# Minibinder variants against a Chloroflexota peptide ABC transporter substrate-binding protein

The target was a peptide ABC transporter substrate-binding protein from Chloroflexota, possibly a single domain of it.

Target sequence: MNLPESDWKHLSRLRPLALDRLCRRILQEAEAIIASAADRGSHRAYLDLYQHLREQDRVVADCFDNWRRSQGFFLLSLWHRYGLITDEELAGFTPEIQERVAASLPGQG

Starting minibinder: MRRESSRDERRKEVLRDWVEYMIEYVEYYKKEFKEDADEEFIRKLEELLEALREYKKMEDVERIAELLFYAIIYLQRLFRAIREEQRRRRWRRR

This is the structural model for those sequences.
Amino acid sequence: MNLPESDWKHLSRLRPLALDRLCRRILQEAEAIIASAADRGSHRAYLDLYQHLREQDRVVADCFDNWRRSQGFFLLSLWHRYGLITDEELAGFTPEIQERVAASLPGQG
Amino acid sequence: MRRESSRDERRKEVLRDWVEYMIEYVEYYKKEFKEDADEEFIRKLEELLEALREYKKMEDVERIAELLFYAIIYLQRLFRAIREEQRRRRWRRR
């Protein structure tokens, strides 16, 4: 049920990197929304920004709030689906964990 | 076309093992929370179990993968809600 000890340690080491990548993506998207105000109007841009941050806060919570070893397998699956780890970082997990995570991606043949 | 089915069969096996892992995980934590969590949350865990059991029967690997992704999100959100309730109950018992 829990991740193997080595996989949990690897996940834990990646946590600050994955969180930073998600937050950078969120902030970059927010900058684009703010910049759109000149074309779309200030009220529309504000509403879009609010909605974006609200939705992305849920993604942050889904990926990082339940920080427990028993949740580690689910957390890794979400990180992979959201593109928060590199292929090299994924390769650092045991082969069984790598295979399970890869199977969840759309279009894997 | 039949060659696709052999790769699909391996991926389907891996996904079904994952669904089975989730069933075991949810059953374990449903038992652990039964005395402490609101009955509403226990019902939601039971609903998730029923959904996971249906995913196990599916043949469409893309469908299984997509539903599993949403099941993981649902589980993360449900566990956060249960922990928040437990925090509130501890404060009331002081």

Binding was never measured; all structures and effects described here came from structure prediction.

1. The first variant combined E66->G and I73->Q in the binder's third helix. E66 had formed a salt bridge with target R81, while I73 had only grazed target D62, L78 and Y82. The pair was computed to be strongly unfavorable, and the starting design remained the current lead. The variant could not be placed reliably on the target. Glycine removed the charge and may have loosened the helix, while glutamine made a hydrophobic position polar, but their effects could not be separated.

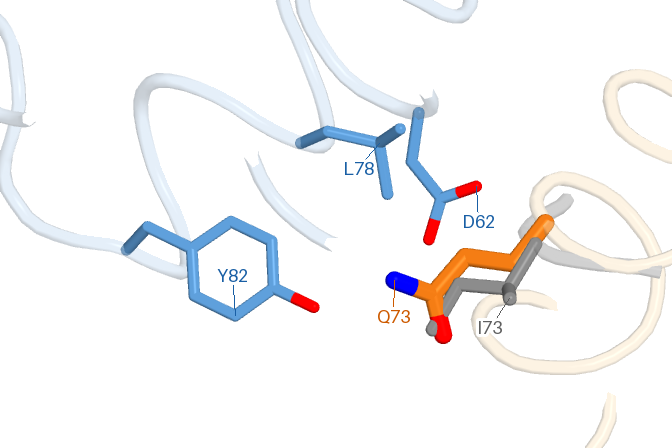
I73->Q near target D62, L78 and Y82, overlaid on the earlier design's pose, with the old side chain in gray, the new one in orange and target residues in blue. Dashes in these pictures mark polar contacts in a single prediction; some don't hold up in repeat predictions, and the text doesn't count them.

2. E24->D shortened an acidic side chain in the first helix that had brushed target M1. The computed effect was neutral, and the mutation was not kept. D24 made no lasting contact with the target, suggesting that the faint contact with M1 had mattered little.

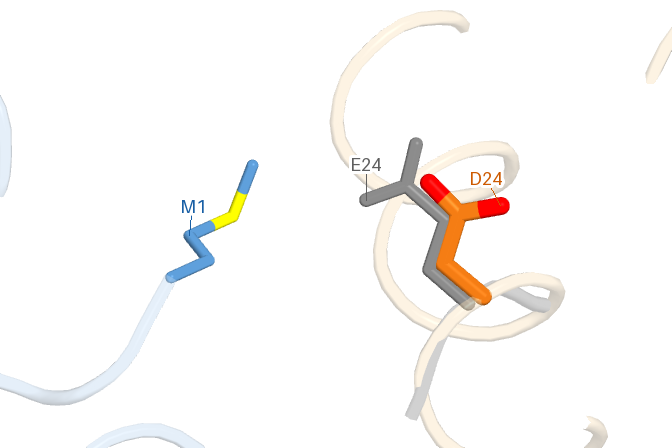
E24->D beside target M1.

3. R11->Y was paired with I72->M. In the first helix, R11 had hydrogen-bonded to the backbone of target A103 and L105 and rested against A103 and Q108. In the third, I72 had sat against target F74 and L78. This variant was computed to be highly unfavorable and was dropped. Its position on the target was uncertain. Tyrosine probably could not reproduce arginine's backbone bonds, and flexible methionine may have fitted less well than branched isoleucine; either could have been responsible.

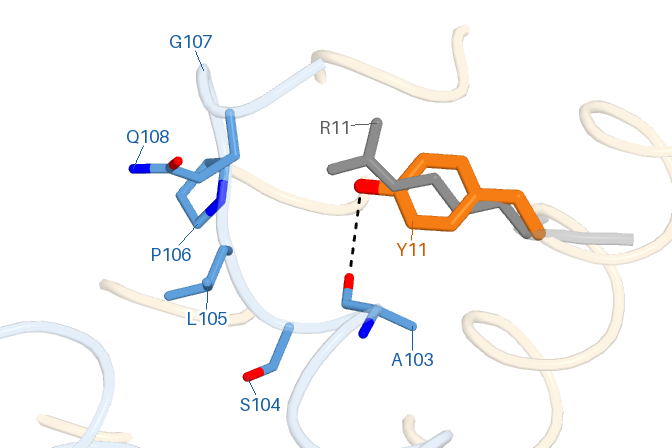
R11->Y with target residues A103 through Q108.

4. E66->K and R77->Y changed two charged positions in the third helix. Binder E66 had paired with target R81, and binder R77 had formed a salt bridge with target D62 while lying near the like-charged R58. The combination was computed to be unfavorable, so the current lead stood. Neither new residue held a steady target contact. Binder R80 also lost its hydrogen bond to the backbone of target A61, although binder Q76 gained contact with target D62. Losing both salt bridges probably outweighed any relief of repulsion from R58.

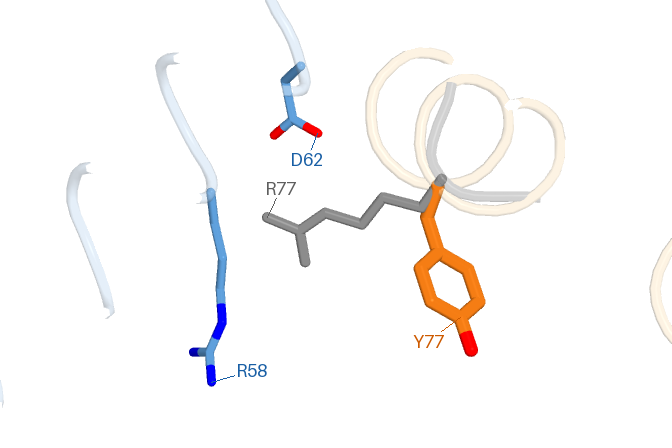
R77->Y with target R58 and D62.

5. Y21->V and F69->Q replaced an aromatic residue in each contacting helix. Y21 had lain against target M1, F73 and F74 and hydrogen-bonded to the M1 backbone, while F69 had contacted target L78, R81 and Y82. Together they were computed to be very unfavorable and were discarded. No dependable binding arrangement emerged. Small valine and polar glutamine probably left hydrophobic target surface poorly covered, though the share of each was unknown.

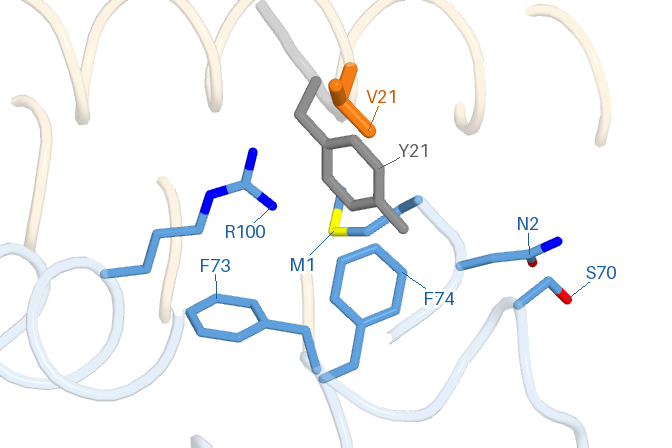
Y21->V with target M1, N2, S70, F73, F74 and R100.

6. W18->N put a small amide in the first helix, where tryptophan had rested against target F73, S77, R100 and S104. It was computed to be strongly favorable, and the variant became the current lead. N18 still touched F73 and R100, and it added hydrogen bonds to the R100 backbone and the side chains of R100 and S104. Elsewhere, binder Q76 lost its bond to the backbone of target D62. The site around position 18 was partly polar, and asparagine appeared to satisfy groups that the bulky ring had merely covered.

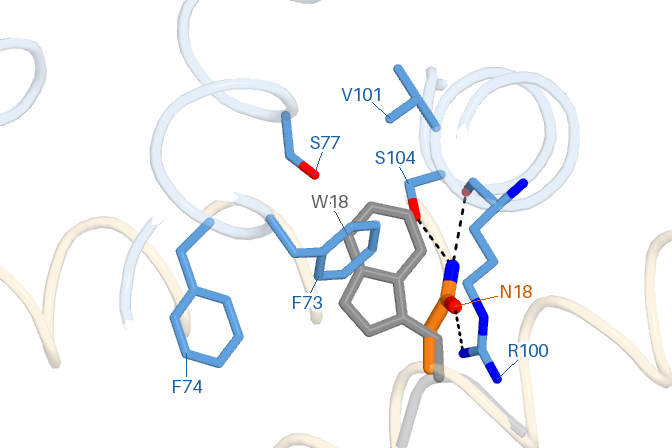
W18->N among target F73, F74, S77, R100, V101 and S104.

7. Y25->H in the first helix came with F79->Y in the third. Y25 had contacted target S70 and F74 and hydrogen-bonded to Q71, whereas F79 had only skimmed target N66 and Q71. The pair was computed to be favorable, and both mutations joined N18 in the current lead. H25 preserved the tyrosine's contacts with a smaller ring, and Y79 settled against Q71. A better fit around this polar target residue may have helped, but neither mutation could be credited alone.

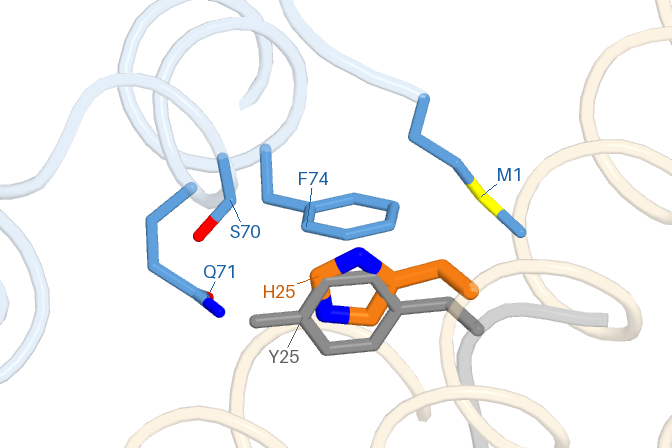
Y25->H with target M1, S70, Q71 and F74.

8. S6->P altered a residue early in the first helix that had no persistent target contact. The prediction was essentially unchanged, and serine was retained. P6 also stayed clear of the target, while binder R11 gained contact with target Q108 and binder E62 lost contact with target P106. Proline was probably tolerated because it disturbs helices least near their start.

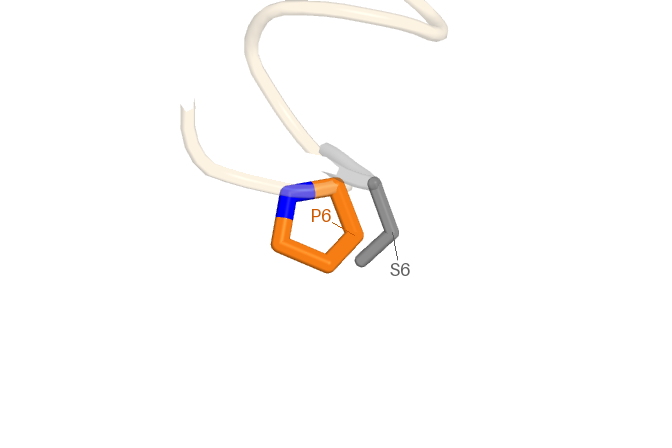
S6->P, with no target residue close enough to be drawn.

9. L15->F enlarged a first-helix side chain that had sat against target A103 and S104. This mutation was computed to be unfavorable and was left out. F15 touched only A103, and binder R11 lost its hydrogen bond to that residue's backbone. Binder A65 lost contact with target S104 and, along with binder E66, met target P106, while binder Y29 sat less closely against target S70. The ring seemed too bulky for the spot and may have displaced neighboring contacts.

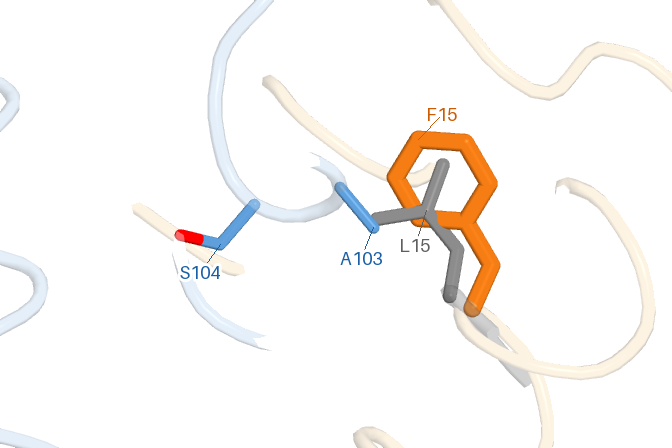
L15->F against target A103 and S104.

10. Q76->L removed an amide from the third helix. In the current lead, Q76 had touched target D62, hydrogen-bonded to target N66 and Q71, and made a further bond to N66 through its own backbone. The swap was computed to be neutral and was not adopted. L76 kept the backbone bond and nestled against target N66, Q71, F74 and L78. Binder I73 gained contact with target L78, and binder R80 bonded to target N66, but binder H25 lost its bond to Q71. The new contacts apparently offset the lost ones.

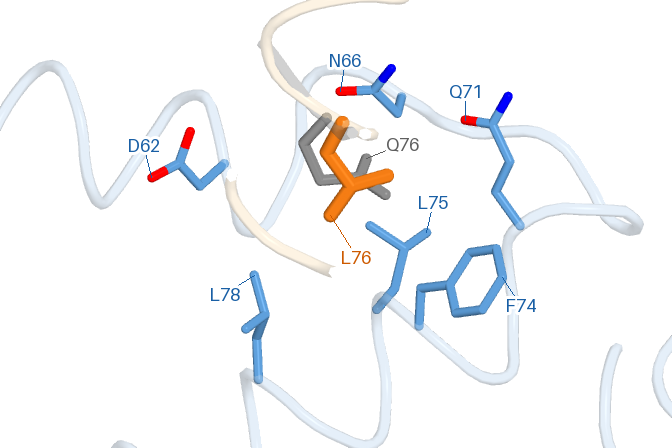
Q76->L with target D62, N66, Q71, F74, L75 and L78.

11. Y79->L replaced the third-helix ring that had leaned on target Q71. It made little computed difference, and tyrosine stayed. L79 lay just within reach of target N66 and Q71. Binder H25 moved its hydrogen bond from Q71 to the backbone of target S70, while binder Y29 gained a bond to Q71 and sat less closely against S70. This rearrangement may have compensated for the missing ring, which appeared dispensable once H25 was present.

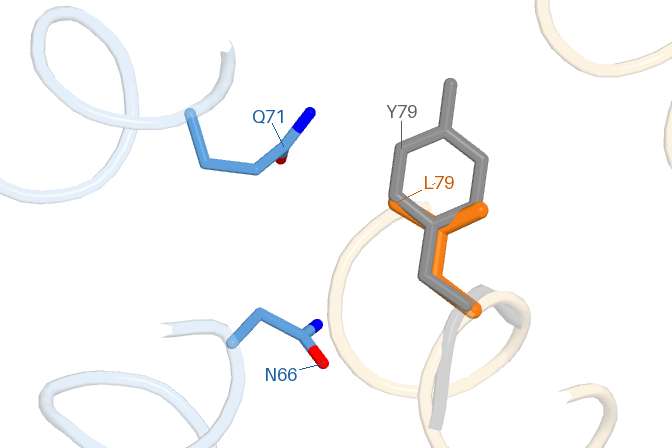
Y79->L near target N66 and Q71.

12. R7->K was combined with E62->N. R7, in the first helix, had no regular target partner; binder E62, in the third, had touched target P106 and hydrogen-bonded to the G107 backbone. The computed result matched the current lead, and neither mutation was carried forward. K7 remained unengaged, and N62 kept the G107 bond without the P106 contact. A neutral amide seemed sufficient for this target loop.

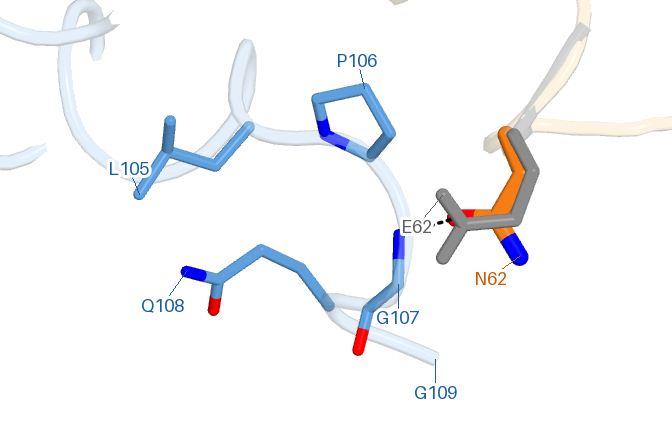
E62->N beside target residues L105 through G109.

13. E66->D was tested alongside Q76->L. Binder E66 had paired with target R81, and Q76 had touched target D62 and bonded to target N66 and Q71. With no appreciable computed effect, the variant was set aside. D66 maintained the salt bridge, and L76 kept its backbone bond to N66 while resting against N66 and Q71. Binder H25 again lost its Q71 bond, as binder R80 gained one to N66. Since Q76->L alone had been neutral, the shorter acid at binder position 66 appeared to serve equally well.

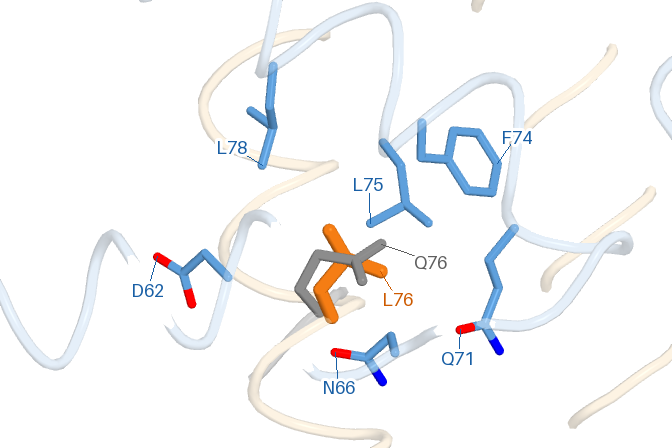
Q76->L, from the variant also carrying E66->D, with target D62, N66, Q71, F74, L75 and L78.

14. Y21->F removed the hydroxyl from the first-helix residue that had bonded to the target's M1 backbone and contacted M1, F73 and F74. The mutation was neutral in the prediction and was not retained. F21 lost the hydrogen bond but preserved the ring contacts, suggesting that the ring supplied most of this position's contribution.

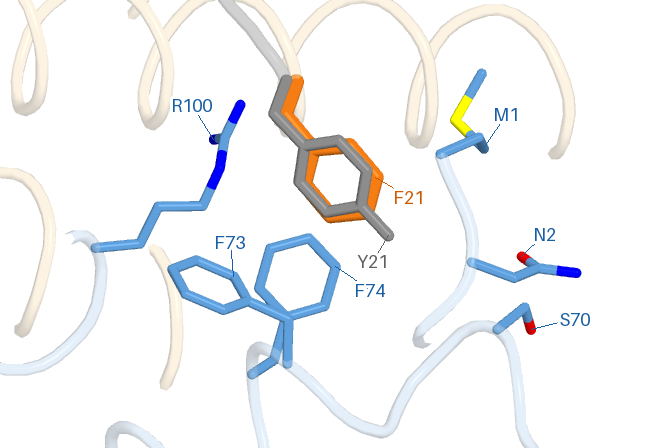
Y21->F with target M1, N2, S70, F73, F74 and R100.

15. E62->N was made on its own, at the binder residue that had touched target P106 and bonded to the G107 backbone. Its computed effect was negligible, so glutamate remained. N62 again kept only the G107 bond, supporting the inference that neither the charge nor the P106 contact was needed.

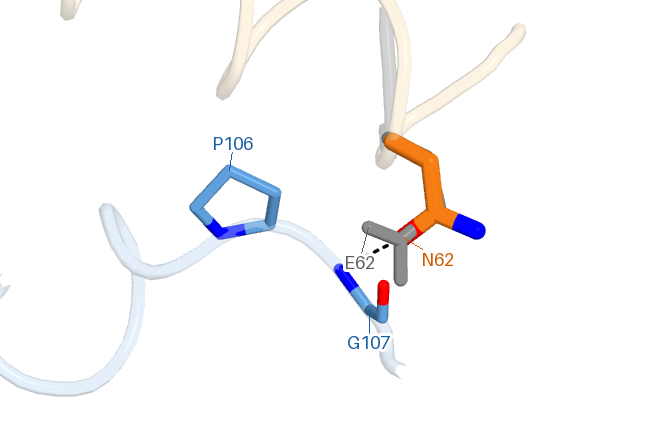
E62->N with target P106 and G107.

16. D17->L exchanged an acid for a hydrophobic residue in the first helix, where D17 had only marginal contact with target R100. The variant was computed to be about level with the current lead and did not replace it. L17 hydrogen-bonded to R100 through its own backbone, which required no particular side chain. The aspartate had probably contributed little despite the nearby positive charge.

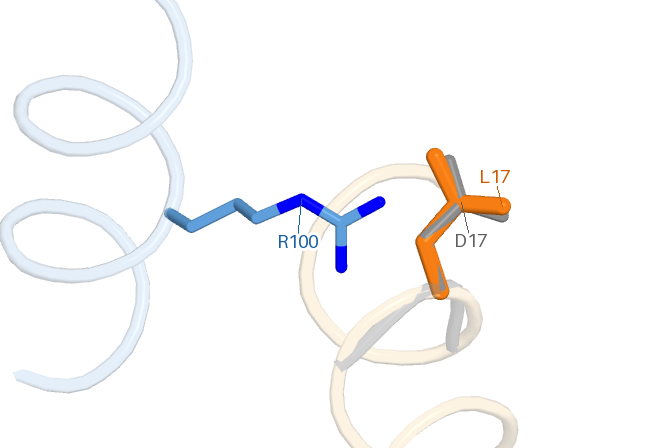
D17->L next to target R100.

The best design came from variant 7 and carried W18->N, Y25->H and F79->Y. It was computed to be far more favorable than the start, with a confidently predicted interface.

Final sequence: MRRESSRDERRKEVLRDNVEYMIEHVEYYKKEFKEDADEEFIRKLEELLEALREYKKMEDVERIAELLFYAIIYLQRLYRAIREEQRRRRWRRR

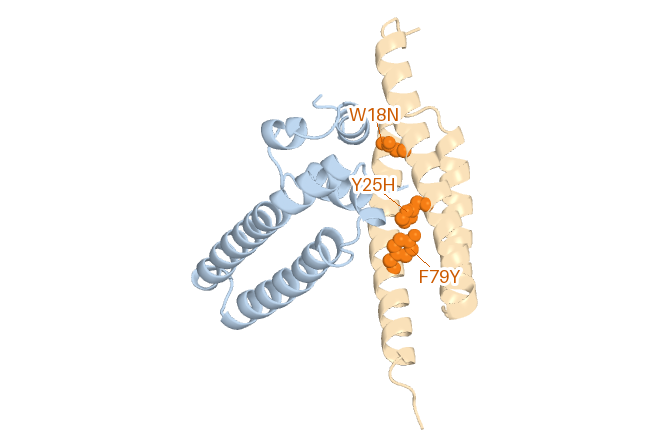
The final complex, with the target in pale blue, the binder in pale orange and side chains that differ from the start as orange spheres.

Overall, the predictions favored a binder that covered the target's hydrophobic F73, F74 and L78 using its first and third helices. Binder Y21, M22, F69, I72 and L75 provided that cover, with phenylalanine also accepted at 21. The clearest single preference was for asparagine over tryptophan at binder position 18, where it hydrogen-bonded to target R100 and S104. Beside target A103, leucine suited position 15 better than phenylalanine, and histidine at 25 was favored together with tyrosine at 79 around target Q71.

Around this core, the favored designs kept an acid at binder position 66 facing target R81, arginines at 77 and 80 facing target D62, R10 paired with target E99, and R11 bonded to the target backbone. Binder positions 6, 7, 17, 24, 62, 76 and 79 tolerated the substitutions tried. The predictions argued against extra bulk at 15 and, from paired mutations only, against removing the salt bridges at 66 and 77, stripping the rings from 21 and 69, or combining R11->Y with I72->M or E66->G with I73->Q.